# Reading a minibinder's interface with a Trypanosoma cruzi RHS protein

The starting design is a 65-residue minibinder with three helices, modelled against a largely helical surface of a retrotransposon hot spot (RHS) protein from Trypanosoma cruzi.

The target, possibly one domain of the full protein: MAPNDFNLLILAIKDDLISKAVEDHSSFAFLSEDFVNAIIPKLTELKITANAPPHLCALRAYPHERPLKPCLLPLLKDLEGKINIEFRVLYKPEAQNFPLVDGFFFLDSNPMTLVGLRMNTASAHHTTASTVRQFTECLAAYFNGWGKLSRQLSWEIIYVQHADSTPMNDWRGCDVVNSDNVSKKEKKEIATFWKEEVHQYQLSISSGDF

The starting design: MKTKEEALKSSAKEMKEIRKEAKEAGTKKAMKLFKEQAGARVFLLILLFKASDEEIIDFLKEVRK

The binder's second helix supplies most of the interface. Its L33, E36, Q37 and A40 gather around target F28, while F43, L44, L47 and L48 cover a mostly nonpolar stretch that includes target V22, F35 and F210. The third helix lies along the target's N-terminal region, and binder K2 and K29 form salt bridges with target D34 and E94, respectively.

All structures and outcomes here come from computation, and none is a laboratory measurement. Each mutant is built on the baseline, the best design up to that point, and compared with it.

## 1. L48R

Binder L48, near the end of helix 2, rests against target D34 and A38. With arginine in its place, the design is a far poorer predicted binder, and the model cannot place it with confidence. Arginine could in principle pair with the aspartate, but the site may need leucine's compact, nonpolar shape more.

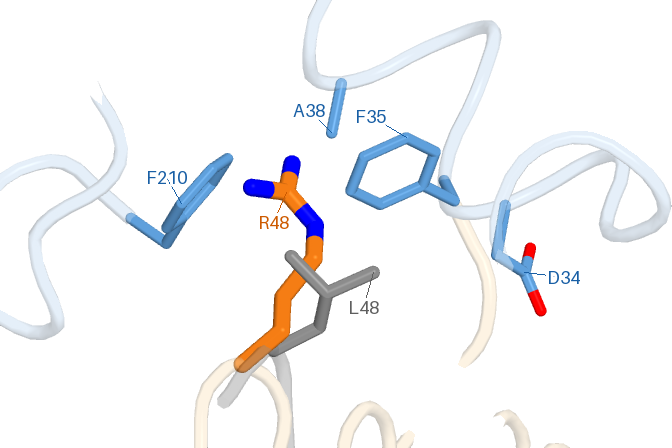
L48R laid onto the baseline pose, with the old side chain in gray, the new one in orange, and target D34, F35, A38 and F210 in blue. Only one of the repeated predictions is pictured each time, with dashes for its possible hydrogen bonds; a bond that most other predictions lack is treated as absent in the text.

## 2. E36D and R64I

This mutant shortens binder E36, which lies against target F28, and puts isoleucine at R64, which grazes target F6 from helix 3. It ranks far lower. No reliable pose emerges, so there are no contacts to interpret, and either mutation could be responsible.

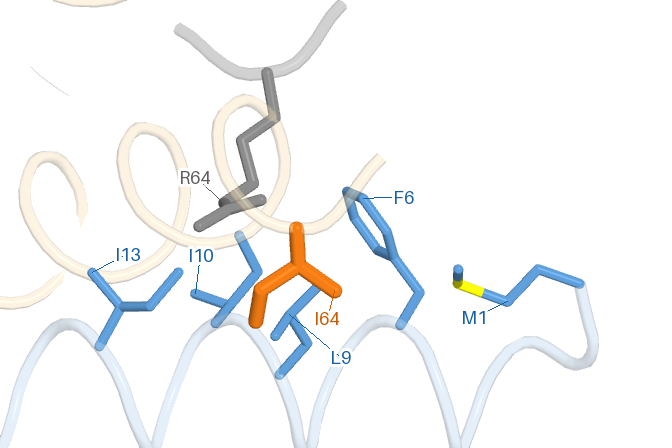
R64I laid onto the baseline pose, near target M1, F6, L9, I10 and I13.

## 3. L33F

Binder L33 nestles among target F28, P70 and L72. Phenylalanine here is predicted to be severely damaging, leaving the binder without a convincing placement. Both side chains are hydrophobic, so the likely trouble is fitting a rigid ring into a space that suits leucine.

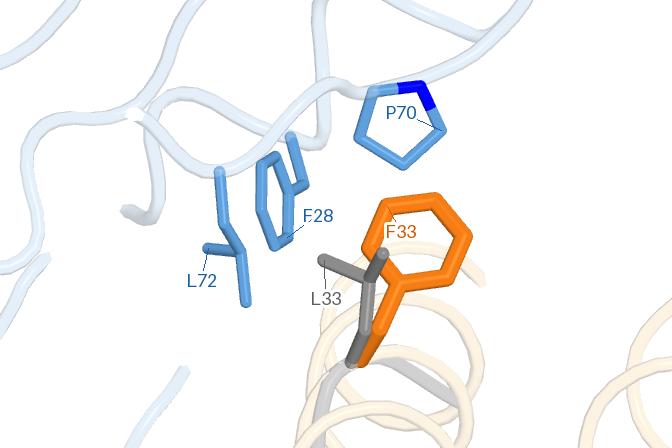
L33F laid onto the baseline pose, with target F28, P70 and L72.

## 4. F43D and L48F

Binder F43, which touches target A21 and V22, becomes aspartate, while L48, beside target D34 and A38, becomes phenylalanine. By the model, the mutant is much less likely to bind, and its pose is uncertain. Burying a charge against a nonpolar patch could be costly, as could a ring at position 48, but the effects cannot be separated.

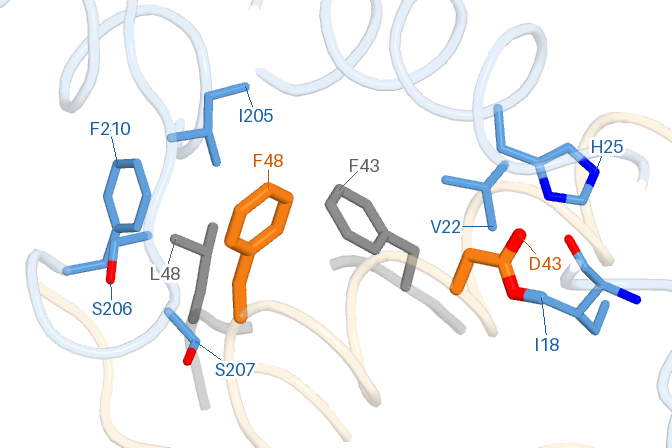
F43D and L48F, with target residues including I18, V22, H25 and F210.

## 5. E36H and L48I

Histidine replaces binder E36 next to target F28, and isoleucine replaces L48 next to target D34 and A38. The pair is expected to reduce affinity, so the starting design remains the baseline.

H36 still meets target F28, but I48 now contacts target F35 and F210. Elsewhere, binder K32 reaches target L72 and binder L47 reaches target S206, while F43 loses target A21. Isoleucine's different branching may reseat the helix, though the histidine could also contribute.

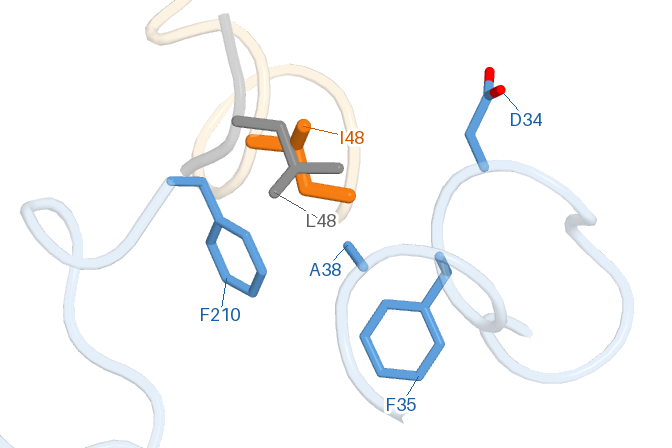
L48I, with target D34, F35, A38 and F210.

## 6. L44F

Binder L44 sits on helix 2 against target A29 and F35. Enlarging it to phenylalanine gives a much poorer predicted binder, with no dependable pose. There is plausibly too little room between the helices for an aromatic ring.

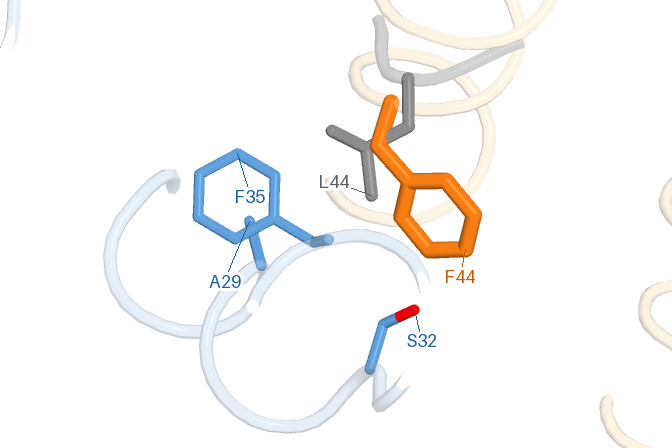
L44F, with target A29, S32 and F35.

## 7. D53E

At the start of helix 3, binder D53 forms a salt bridge with target K14. Glutamate keeps the charge and adds a methylene group. The mutation is predicted to be advantageous and enters the baseline.

E53 retains the bridge and also lies against the lysine. Binder K35 gains a salt bridge to target D5, and binder I46 meets target I13. The extra reach may let the charges pair while the helices settle more comfortably.

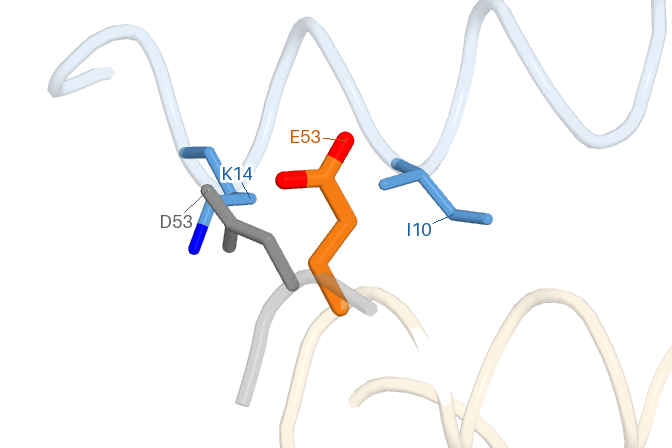
D53E, with target I10 and K14.

## 8. I57K

Binder I57, on helix 3, makes a hydrophobic contact with target I10 in this baseline. With lysine there, the design ranks higher, and the mutation is carried forward.

K57 has no lasting contact with the target, and the binder shifts. Its F43 gains target L9 and H25, while its K35 loses the bridge to target D5 and its E53 stops leaning on target K14. The benefit seems indirect: removing a hydrophobic contact may free the binder to take a more favorable position.

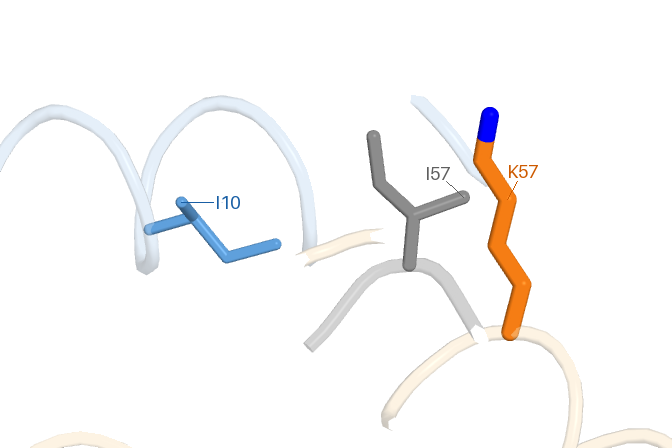
I57K, with target I10.

## 9. R64I

Binder R64 now donates a hydrogen bond to the backbone of target M1. Isoleucine, this time as the only mutation, is expected to reduce affinity sharply.

I64 finds no steady partner, the pose moves, and binder F43 loses target L9 and H25. A long, charged side chain at this end of helix 3 may help orient the binder. R64I could therefore account for mutant 2, although that had a different baseline.

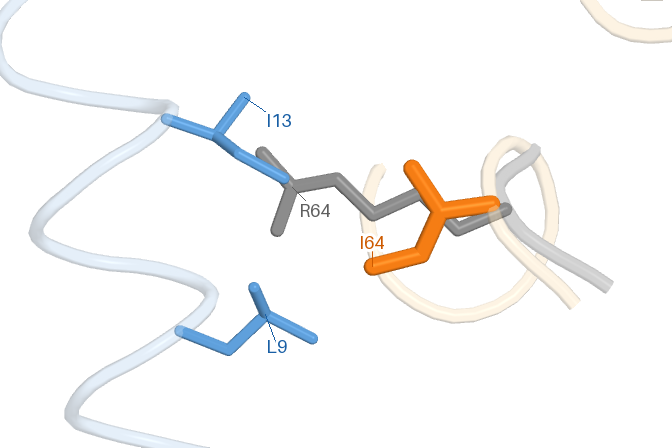
R64I, with the baseline binder laid onto the new pose, near target L9 and I13.

## 10. L44I

Binder L44, still against target A29 and F35, becomes its isomer isoleucine. The result is a better predicted binder and the new baseline.

I44 keeps the same partners, and binder F43 loses target L9, so the contacts do not explain the gain. Taken with L44F, the result suggests a site that suits an aliphatic side chain of this size and is sensitive to its shape.

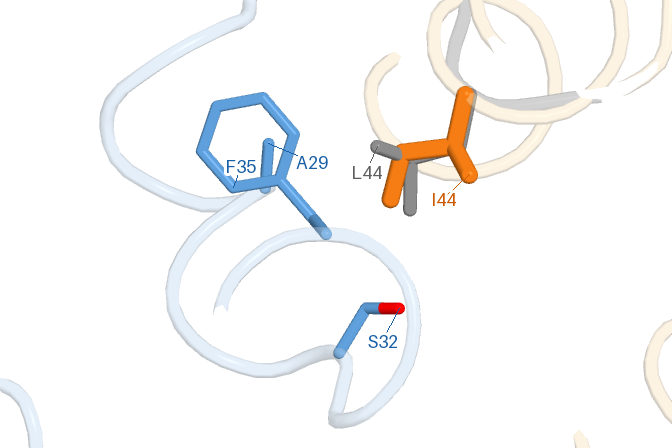
L44I, with target A29, S32 and F35.

## 11. A38W

The binder's A38, on helix 2, touches target F6. Tryptophan is predicted to be tolerated, with no clear gain, and the baseline keeps alanine.

W38 only brushes target L9. Binder L47 picks up target S207, while binder R64 loses target P3. The large ring probably stays mostly outside the interface, where it adds little and obstructs little.

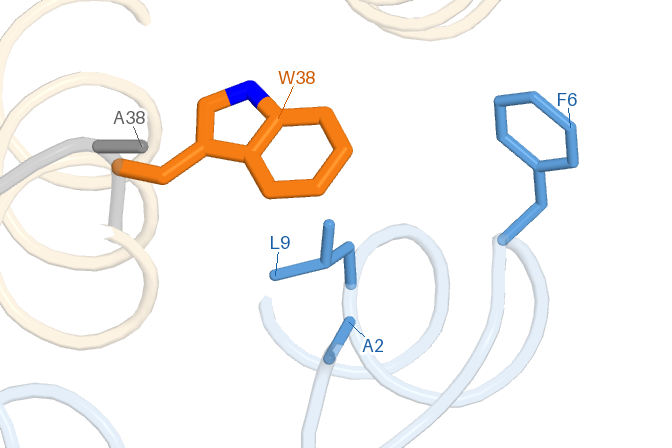
A38W, with target A2, F6 and L9.

## 12. L48Y

Binder L48 now contacts target F210 as well as D34 and A38. Changing it to tyrosine makes the design rank far lower.

Y48 lies against target F35, I205 and F210 in a shifted pose, and binder F43 comes away from target A21 and A29. Every mutant that replaces L48 has ranked below its baseline, which suggests that leucine's particular shape matters beyond its hydrophobicity.

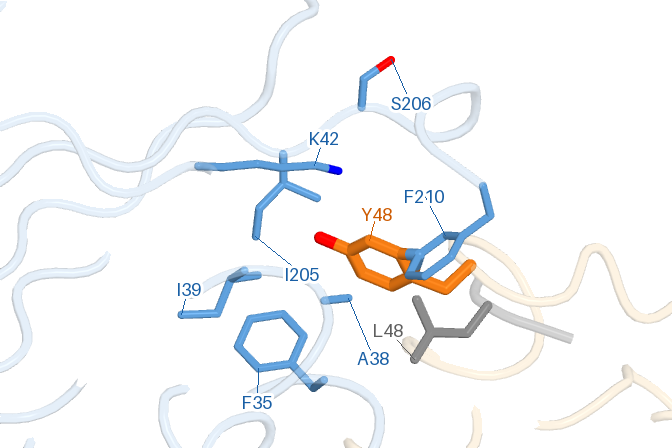
L48Y, with target residues including F35, A38, I205 and F210.

## 13. A12V and K35E

Binder A12, on helix 1 with no regular target contact, becomes valine. Binder K35, which skims target F6 from helix 2, reverses its charge to become glutamate. Together they are expected to enhance affinity, and both join the baseline.

V12 stays clear of the target. E35 forms a hydrogen bond with target N4, though it sits near the like charge of target D5. Binder L47 gains target S207, and binder R64 loses target P3. The hydrogen bond may help, or valine may improve the binder's internal packing, but neither mutation is tested alone.

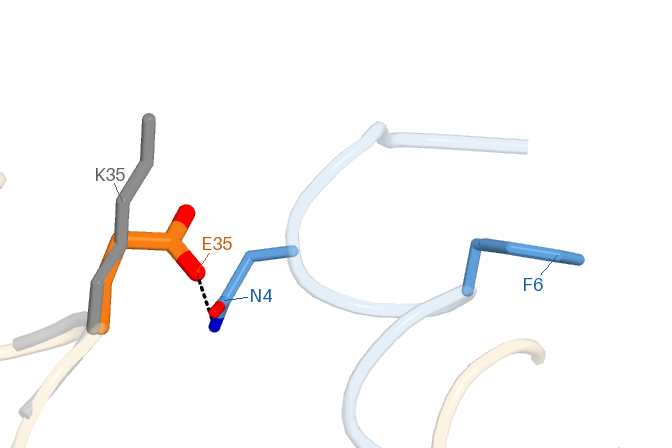
K35E, with target N4 and F6.

## 14. S52V

Binder S52 lies in the loop between helices 2 and 3, in only glancing contact with target A12. Valine makes the design far less likely to bind, by the model, and no trustworthy pose remains.

So slight a contact does not explain the loss. Serine just before a helix often caps it by hydrogen bonding to the backbone, which valine's side chain cannot do, so the damage may be to the binder's own fold.

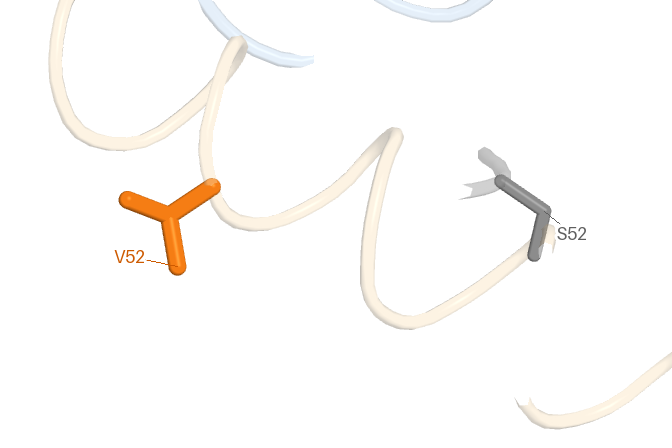
S52V laid onto the baseline pose, with no target residue near enough to be drawn.

## 15. L47M

Binder L47 fits against target I205, S207 and F210. Methionine, similarly hydrophobic but unbranched, is predicted to be highly damaging.

M47 keeps target S207 but trades target I205 and F210 for I18 and S206. Farther off, binder K29 stops resting against target E94. Leucine's branched tip probably fills this hydrophobic corner better than a flexible chain does.

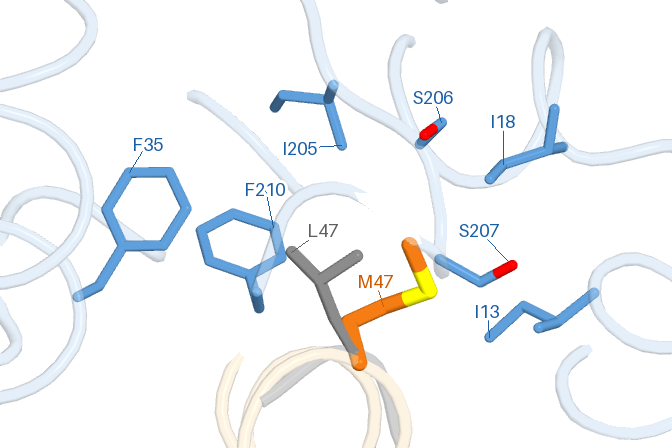
L47M, with target residues including I18, I205, S206, S207 and F210.

## 16. R64K

In this baseline, binder R64 lies against target D5 and forms a salt bridge with it. The lysine mutant ranks about the same, so arginine stays.

K64 makes no persistent target contact, which implies that this particular bridge is dispensable. Set beside R64I, the result suggests that positive charge, or simply a long polar side chain, matters more than any specific partner.

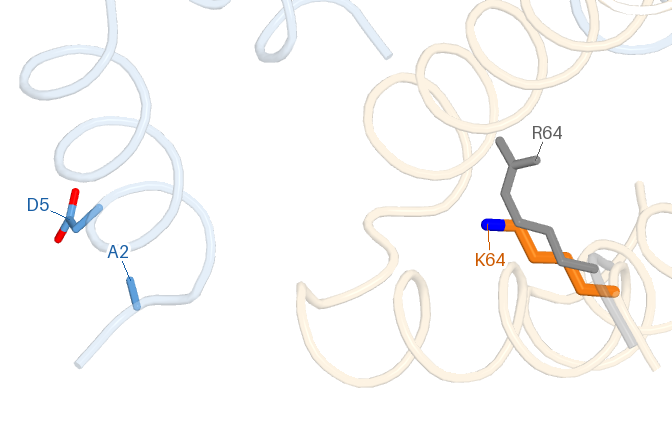
R64K, with target A2 and D5.

## The final design

The best design overall is mutant 13, which carries A12V, K35E, L44I, D53E and I57K. It ranks far higher than the start, and its interface is predicted with confidence.

Its sequence: MKTKEEALKSSVKEMKEIRKEAKEAGTKKAMKLFEEQAGARVFILILLFKASEEEIKDFLKEVRK

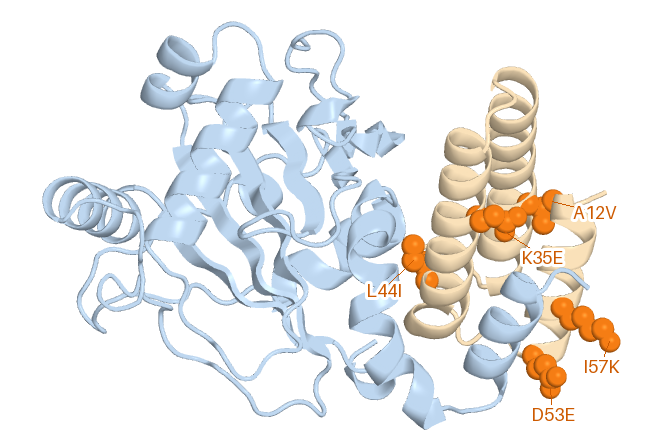
The whole final complex, with the target in pale blue, the binder in pale orange, and side chains that differ from the start as orange spheres.

## What this target wants

The predictions favor a closely fitted hydrophobic face on binder helix 2. That means leucine at 33 against target F28, P70 and L72, leucine at 47 against target I205 and F210, and leucine at 48 against target D34, A38 and F210. At binder position 44, isoleucine suits target A29 and F35 best of the residues tried. Binder F43 covers the target patch around I18, V22 and H25 and looks worth keeping, though it is never changed alone.

Around that face, the model prefers polar side chains on the binder: glutamate over aspartate at 53, lysine over isoleucine at 57, and arginine or lysine at 64. Glutamate at 35 and valine at 12 are supported only as a pair.

The predictions argue against aromatic rings at binder positions 33, 44 and 48, arginine at 48, methionine at 47, and branched hydrophobic residues in place of S52 or R64. They favor matching side-chain shape at the center of the interface and keeping the loop and the ends of helix 3 polar, even where those residues hardly meet the target.